# Mutating a minibinder against a Capsicum protein kinase

The target is a non-specific serine/threonine protein kinase from Capsicum, possibly a single domain of it: MSNGSLENWLYGEDCQLNLFQRITVMLDAAMAIEYLHHGKETPIVHCDLKPSNVLLNEDMVAHVGDFGISKIFAVSKSIAHTETLGTLGYIAPEGIVSTSGDVYSYSIMLMEILTKRRPTDEEICSENLDLRKWMTQSFSGTMLEVVDANLFPEEEQITSKSEICIASMVELALDCTKENSDSRISMKDVVKRLNKIKNTFLET

The starting binder has 77 residues: GPAEIEAEFRSRLTGAIIELARVPDGPEQDELAARLDAIKAEFRKYSRDPRLVREAWERVERPLDEAIAAIERARRQ

The predicted pose of the binder on its target:
């Protein structure tokens, strides 16, 4: 029995994910991508990371699916100088296929899952503003006001430790969306930081 | 006015949370988080009535300043 995709759970009428569930799903996805990038002799680049390609099984464990584009690059190329395919809003600014491009796309998903705002949201996006820039501008002052209210179904669940976890996830996403691809951390490092965030949450 | 005081309180708390997230996990971070939770509870105790928002601020301003300073010291370690 499939529980559909992360997109269905994030935007669907029947579905609400609390903060812990969102941390857990994103950690599962990060571990799957870590395996693609580092678990085989040749790195595999997914090329189309987005919430609809994060699938939930009956135990709510996340898997990364839809390898149509990634299969093109599986055998020979971890970095390609070709025009990219992928989904608007998730494509890294350098416009090439690479493991660091996957890190960028994953990090846009992190921002999306925290705000419930699509990277193409017409209310925030303009010629000079996108989801990443909006999150950067919000981080220092209004971050806790722009996150999805449904992270906390009940008001008493709003603690400083849970807010620390949100801040750490936003900072992780910003660190992973740097314009210079050489400055982005690896999916191994993303998994390490998400494990720390999950552990901080569980200690509350 | 009351709205401006509430906005100032929320802004300072958000900044404190961001800085506290940069303190290493452990007992010091936990204690500082508990201090911020206590400050939030004290402010909320009075601030639900707009006429009492200034009093709520007066009760929490110094504890919040002290918590922010403690967070800054913890970050420098």
């Amino acid at each position: 029995m499939s529980n559909g995709s992360l997109e269905n759970w994030l935007y669907g009428e029947d579905c609400q994910l609390n903060l812990f569930q969102r941390i857990t799903v994103m950690l599962d996805a990060a571990m799957a991508i870590e395996y693609l990038h580092h678990g085989k002799e040749t790195p595999i680049v997914h090329c189309d990371l987005k919430p609809s390609n994060v699938l939930l099984n009956e135990d709510m464990v996340a898997h990364v699916g839809d390898f149509g584009i990634s299969k093109i690059f599986a055998v020979s190329k971890s970095i390609a100088h070709t025009e990219t395919l992928g989904t608007l809003g998730y494509i890294a600014p350098e416009g090439i296929v690479s493991t660091s491009g996957d890190v960028y796309s994953y990090s846009i998903m992190l921002m999306e899952i925290l705000t419930k705002r699509r990277p193409t949201d017409e209310e925030i996006c303009s010629e000079n503003l996108d989801l990443r820039k909006w999150m950067t501008q919000s981080f220092s002052g209004t971050m806790l006001e722009v996150v999805d209210a449904n992270l906390f179904p009940e008001e008493e669940q709003i603690t400083s430790k849970s807010e620390i976890c949100i801040a750490s996830m936003v900072e992780l996403a910003l660190d992973c969306t740097k314009e210079n691809s050489d400055s982005r951390i690896s999916m191994k490092d993303v998994v390490k930081r998400l494990n720390k965030i999950k552990n901080t949450f569980l200690e509350t | 006015g009351p709205a401006e005081i509430e906005a100032e309180f929320r802004s300072r708390l958000t900044g404190a949370i961001i800085e506290l997230a940069r303190v290493p996990d452990g007992p010091e971070q936990d204690e500082l988080a508990a201090r911020l939770d206590a400050i939030k509870a004290e402010f909320r105790k009075y601030s639900r009535d707009p006429r009492l928002v200034r009093e709520a601020w007066e009760r929490v301003e110094r504890p919040l300043d002290e918590a922010i300073a403690a967070i800054e010291r913890a970050r420098r370690q």

The site on the target combines hydrophobic helix residues, including F139, L144 and I164, with charged ones, including E145, K161, E163 and E171. A loop spanning E154 to T159 leads into S160. Residues numbered above 77 always belong to the target, and all others named here belong to the binder.

Every structure and every verdict on binding comes from computation, not measurement. Each step mutates the parent sequence, the best design so far, and is compared with it.

## Step 1: D25E and D30E

Problem: Aspartates in the binder's loop and helix 2 become glutamates. What does extra length do at constant charge?

Solution: Predicted binding is far weaker. In the parent, D25 hydrogen-bonds to target T200 and D30 forms a salt bridge with K161. The variant cannot be placed reliably, so its contacts are unknown, but reach may matter at either position.

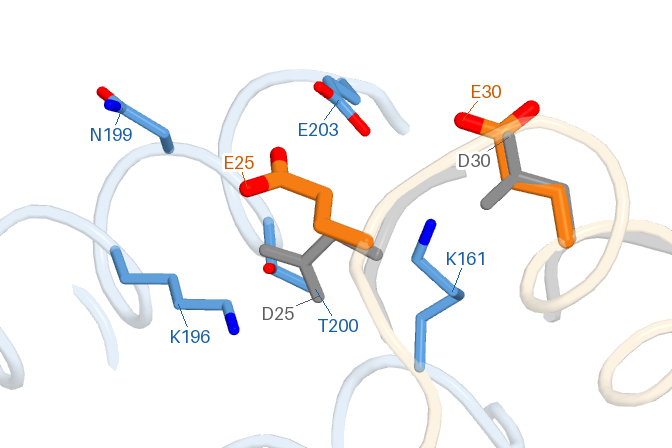
D25E and D30E near target K161 and T200, with old side chains gray, new ones orange and target residues blue. Only one of the repeated predictions is pictured each time, with dashes for its possible hydrogen bonds; a bond that most other predictions lack is treated as absent in the text.

## Step 2: A33E and K40Y

Problem: Helix 2 gains an acid and trades a lysine for tyrosine. How does the design fare?

Solution: It ranks far lower, with no dependable binding geometry. The small A33 lies against target K161, while K40 pairs with E163. Tyrosine cannot keep that salt bridge, and glutamate may crowd position 33.

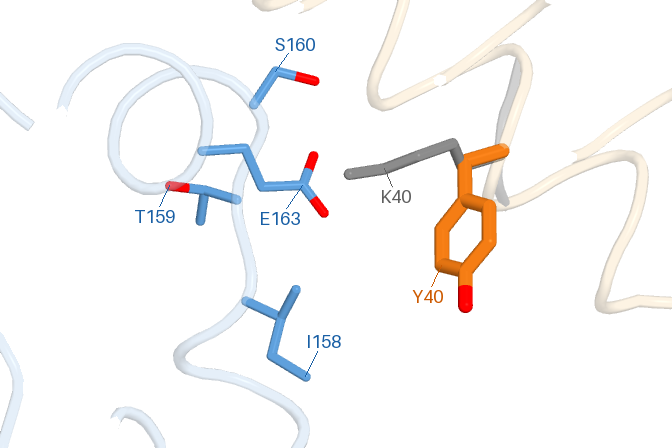
K40Y overlaid on the parent's pose, near target S160 and E163.

## Step 3: I18M and L20M

Problem: What follows when two branched residues in helix 1 become methionines?

Solution: The pair is predicted to destabilize the complex greatly. I18 normally rests on target F139 and S140, and L20 on I164. No trustworthy arrangement emerges for the variant, perhaps because flexible methionine supplies hydrophobicity without the same shape.

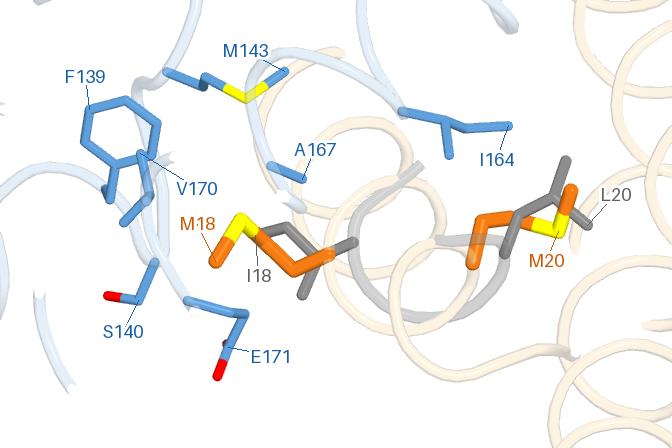
I18M and L20M beside target F139, S140 and I164.

## Step 4: A3P and I18V

Problem: Proline enters near the start of helix 1, and position 18 loses a carbon. Which way does the ranking move?

Solution: The design ranks higher and becomes the parent sequence. V18 keeps the contact with target F139 but gives up S140, and position 3 has no steady contact before or after. These contacts do not explain the gain. Valine may fit more comfortably, or proline may suit the helix's first turn.

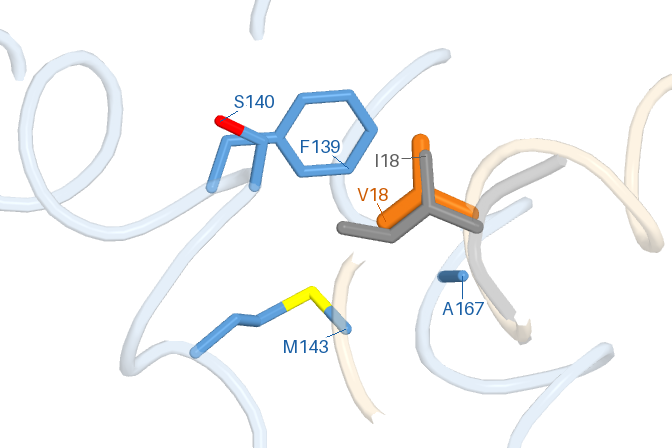
I18V beside target F139 and S140.

## Step 5: R10M and I17L

Problem: Helix 1 loses a positive charge, and an isoleucine becomes its isomer. What is the effect?

Solution: The mutations are expected to reduce affinity sharply, leaving the binder's placement uncertain. Methionine cannot reproduce the salt bridge from R10 to target E145. I17 nestles against S160, E163 and I164, where leucine's different branching may fit poorly.

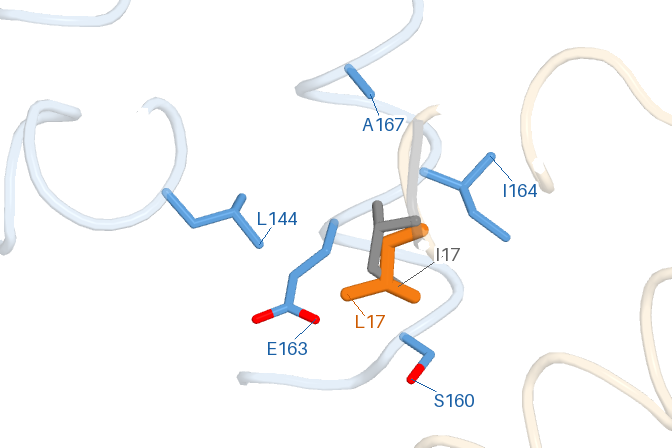
I17L overlaid on the parent's pose, near target S160, E163 and I164.

## Step 6: R10G and I17F

Problem: How do glycine and phenylalanine compare at those positions?

Solution: Predicted binding is much weaker, and no convincing complex appears. Glycine removes the side chain that reaches target E145 and tends to loosen helices. The ring may also be too large for the space I17 occupies beside I164.

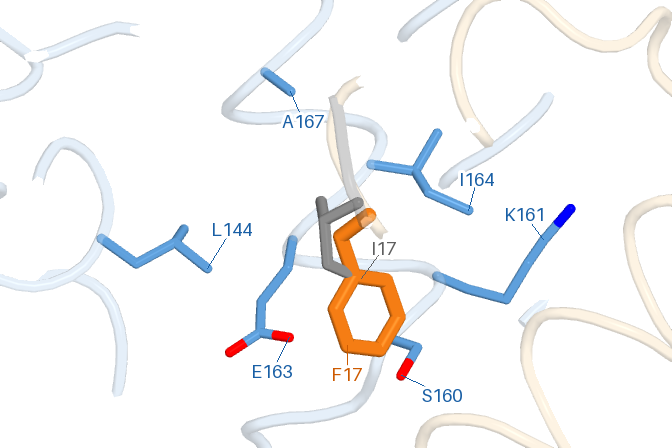
I17F superimposed on the parent's pose, near target L144, S160 and I164.

## Step 7: I17V and L20F

Problem: One helix 1 side chain shrinks while its neighbor grows. What results?

Solution: The variant ranks far lower and has no reliable docked position. I17 and L20 both touch target I164, so redistributing their bulk may spoil a shared hydrophobic fit.

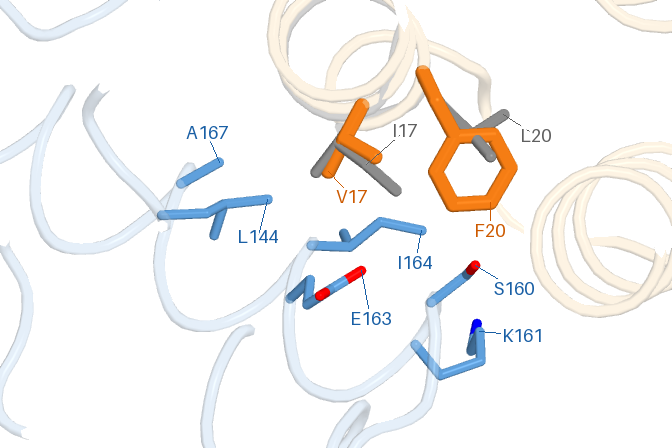
I17V and L20F overlaid on the parent's pose, near target E163 and I164.

## Step 8: V18F and L20F

Problem: What do two new aromatic rings in helix 1 bring?

Solution: Together they are predicted to be very harmful. V18 meets target F139 and L20 meets I164, and rings at these positions may hold the helix away from the surface. The model is too uncertain to confirm this.

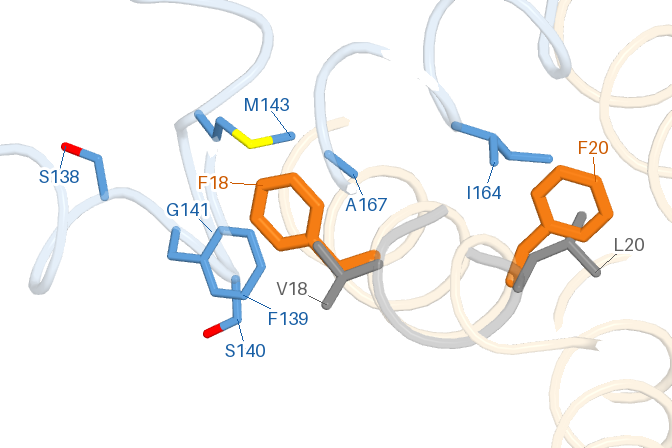
V18F and L20F overlaid on the parent's pose, near target F139 and I164.

## Step 9: I17R and A33Y

Problem: Arginine enters helix 1 and tyrosine enters helix 2. How does the complex respond?

Solution: The pair is predicted to destabilize it severely, with no clear binding mode left. Although target E163 is close, arginine puts charge where I17 covers hydrophobic I164. Tyrosine may not fit where A33 meets K161.

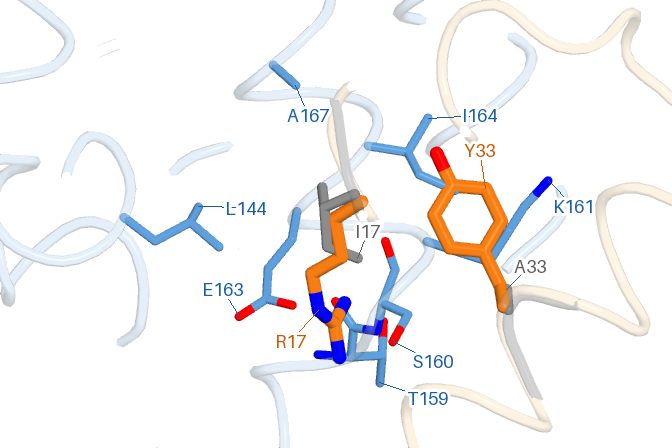
I17R and A33Y superimposed on the parent's pose, near target K161, E163 and I164.

## Step 10: L20F and L36V

Problem: A leucine grows in helix 1 and another shrinks in helix 2. Where does this rank?

Solution: It ranks far below the parent, without a credible placement. L20 leans on target I164, whereas L36 only grazes S160. Every variant containing L20F has fared badly, which casts suspicion on the ring, though it is never tested alone.

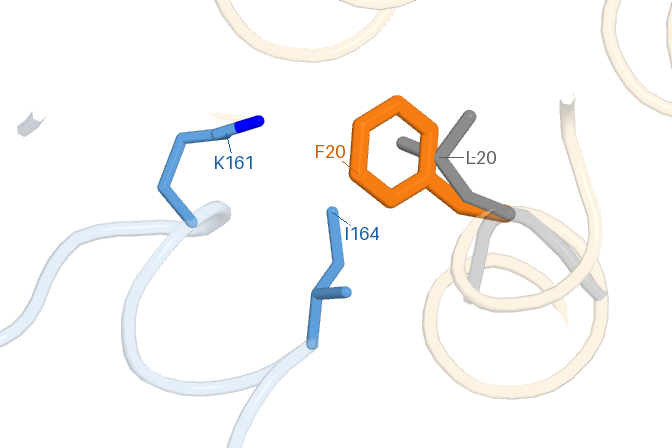
L20F overlaid on the parent's pose, near target K161 and I164.

## Step 11: E6R and F43Y

Problem: A charge reverses in helix 1, and a ring in helix 2 gains a hydroxyl. What happens?

Solution: Predicted binding is stronger, and both mutations join the parent sequence. Neither position contacts the target steadily, before or after, but binder R44 gains a hydrogen bond to the backbone of target E154. The benefit may be indirect: Y43 could adjust its neighbor R44, or the extra positive charge could suit this acidic site.

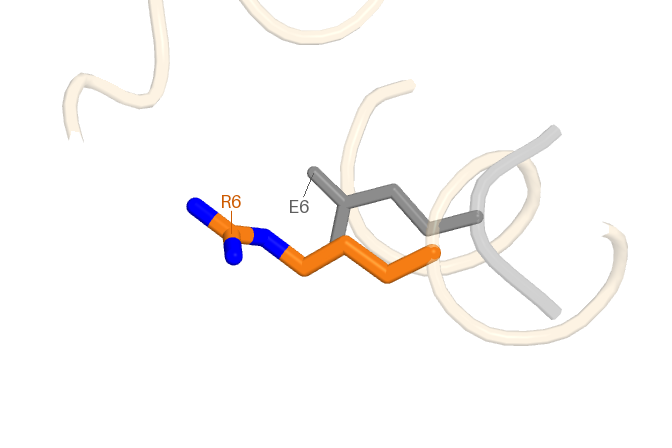
E6R, with no target residue close enough to be drawn.

## Step 12: D37Y and K40Q

Problem: What comes of making two charged helix 2 residues neutral?

Solution: Expected affinity falls steeply, and the binding geometry becomes unreliable. D37 sits against target T159 and hydrogen-bonds to the side chain and backbone of S160. In this parent, K40 hydrogen-bonds to Q157, I158 and S160 and pairs with E163. The replacements probably disrupt this polar network.

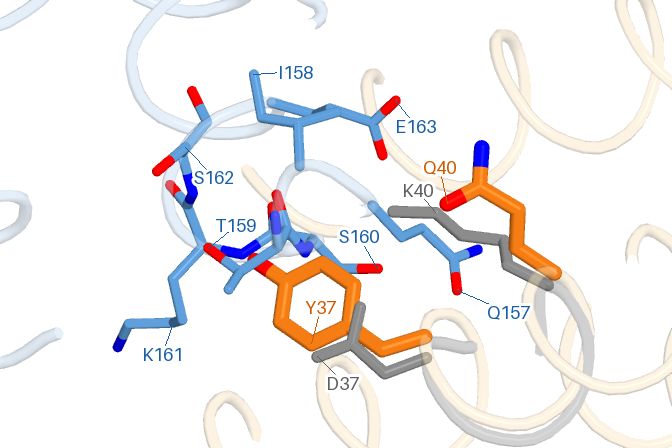
D37Y and K40Q overlaid on the parent's pose, near target Q157 through E163.

## Step 13: R10A and D37E

Problem: An arginine in helix 1 is trimmed and an acid in helix 2 is lengthened. What is predicted?

Solution: The combination is predicted to be strongly harmful, with no settled interface. R10 now lies against target E145, a contact alanine is unlikely to reach. Glutamate may overshoot the hydrogen bonds that D37 makes with S160.

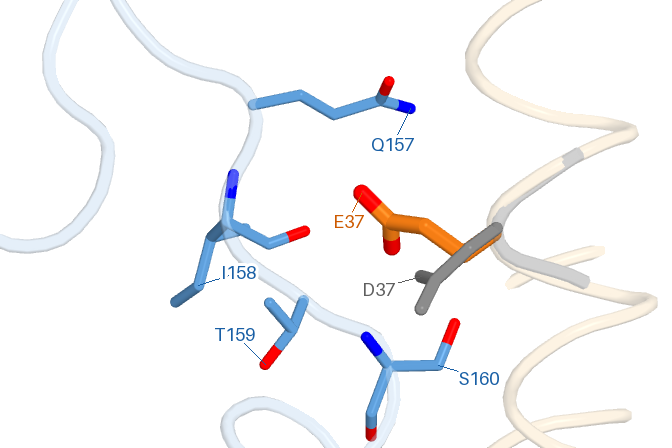
D37E superimposed on the parent's pose, near target T159 and S160.

## Step 14: Q29E and A33S

Problem: In helix 2, an amide becomes an acid and alanine gains a hydroxyl. How does the variant compare?

Solution: It ranks much lower and cannot be positioned with confidence. Q29 hydrogen-bonds to target K161 and touches I164, while A33 also meets K161. Glutamate might attract that lysine, but burying more polar groups here may cost more than it returns.

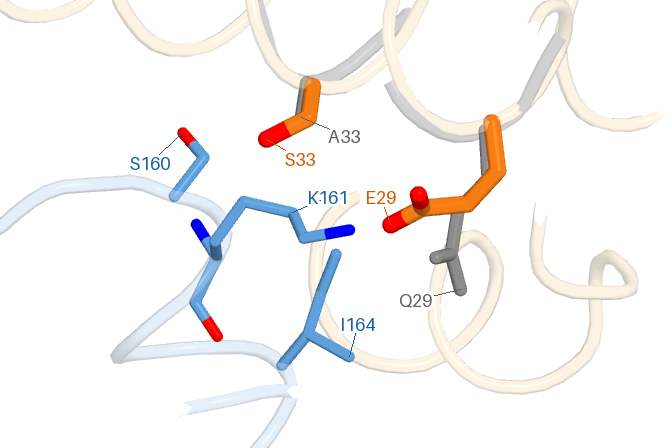
Q29E and A33S overlaid on the parent's pose, near target K161 and I164.

## Step 15: R10I and D30R

Problem: Helix 1 loses an arginine and helix 2 gains one. What is the net effect?

Solution: Predicted binding is far weaker, and the variant's contacts remain unresolved. Isoleucine may miss R10's partner, target E145. D30R replaces the acid paired with K161 by a like charge, which probably repels it.

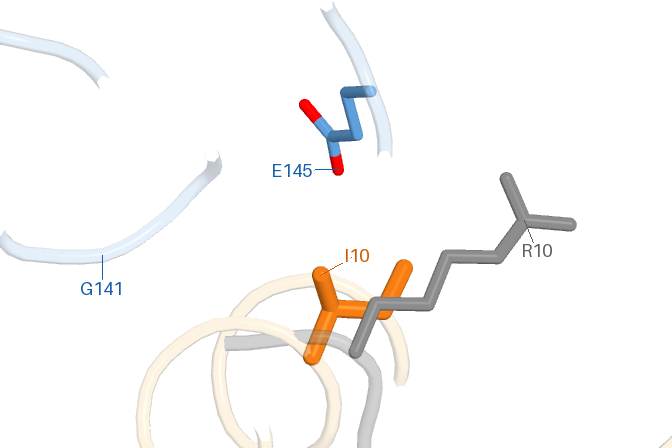
R10I beside target G141 and E145.

## Step 16: I17Q and R22Y

Problem: How does the design respond to glutamine and tyrosine in helix 1?

Solution: These mutations are expected to reduce affinity greatly, and no firm arrangement is found. Glutamine brings a polar group to I17's seat against target I164, and tyrosine cannot form R22's salt bridge with E171. Either could be responsible.

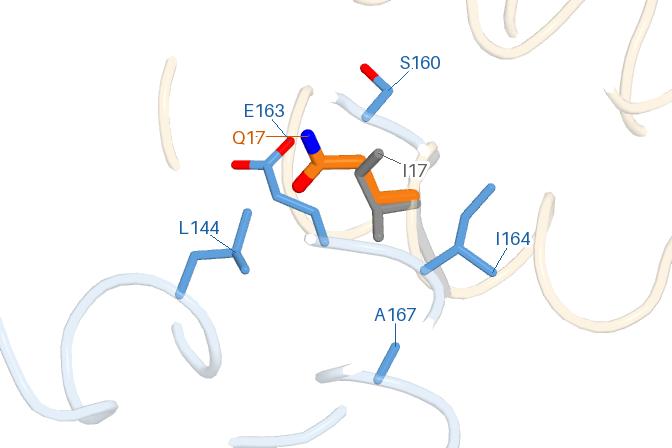
I17Q overlaid on the parent's pose, near target S160, E163 and I164.

## Step 17: I17V and V18I

Problem: Adjacent helix 1 residues trade side chains. Does the order matter?

Solution: The swap ranks lower. V17 keeps target E163 but loses S160 and I164, while I18 touches S140 as well as F139. The thinner packing at position 17 is a plausible cause, although undoing I18V may contribute.

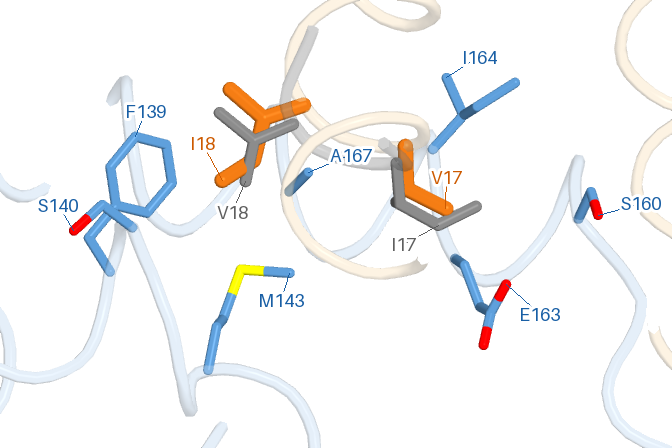
I17V and V18I beside target F139, S140, E163 and I164.

## Step 18: A21I and D25S

Problem: An alanine in helix 1 grows and the loop aspartate shrinks. What changes?

Solution: The pair is predicted to be harmless, ranking about the same, so the parent sequence stays. I21 extends beyond target I164 to A167 and E171, and binder R44 gains contact with E156. However, S25 only brushes K196 and T200, and the hydrogen bonds from D25 to T200 and Q29 to K161 disappear. Gains and losses may cancel.

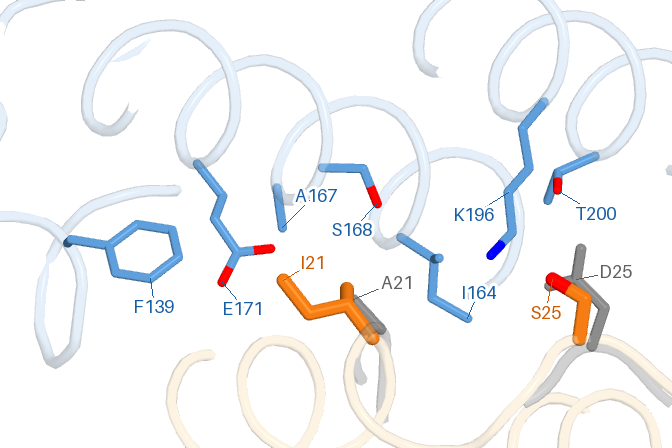
A21I and D25S beside target I164, A167, E171 and T200.

## What the predictions favor

The best design carries A3P, E6R, I18V and F43Y, ranks far above the start and has a confidently predicted interface: GPPEIRAEFRSRLTGAIVELARVPDGPEQDELAARLDAIKAEYRKYSRDPRLVREAWERVERPLDEAIAAIERARRQ

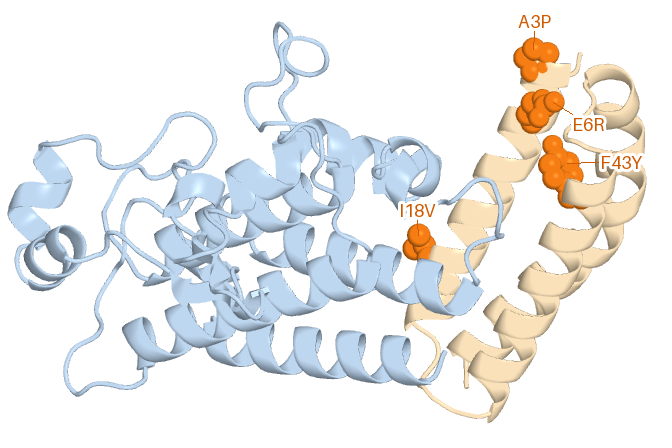
The final complex, with the target pale blue, the binder pale orange and side chains that differ from the start as orange spheres.

Because the mutations come in pairs, preferences at single positions are inferences. On helix 1, the predictions favor compact aliphatic side chains: I17, L20 and A21 around target I164, and V18 on F139. T14 adds contact with target G141, M143 and L144. Position 21 also accepts isoleucine, at least alongside D25S.

Around this patch, they favor polar partners of matching charge and length. Binder R10 and R22 meet target E145 and E171, D25 meets T200, and Q29 and D30 meet K161, with a small alanine at position 33. D37 and K40 hold the target stretch around S160, while A41 and R44 hydrogen-bond to the adjoining loop.

The predictions argue against aromatic bulk at positions 17, 18, 20 and 33, polar residues at 17, longer acids in place of the contacting aspartates, and removing or reversing interface charges. Both predicted gains keep the polar contact residues and combine changes away from direct contact with, at most, a small trim of the hydrophobic face.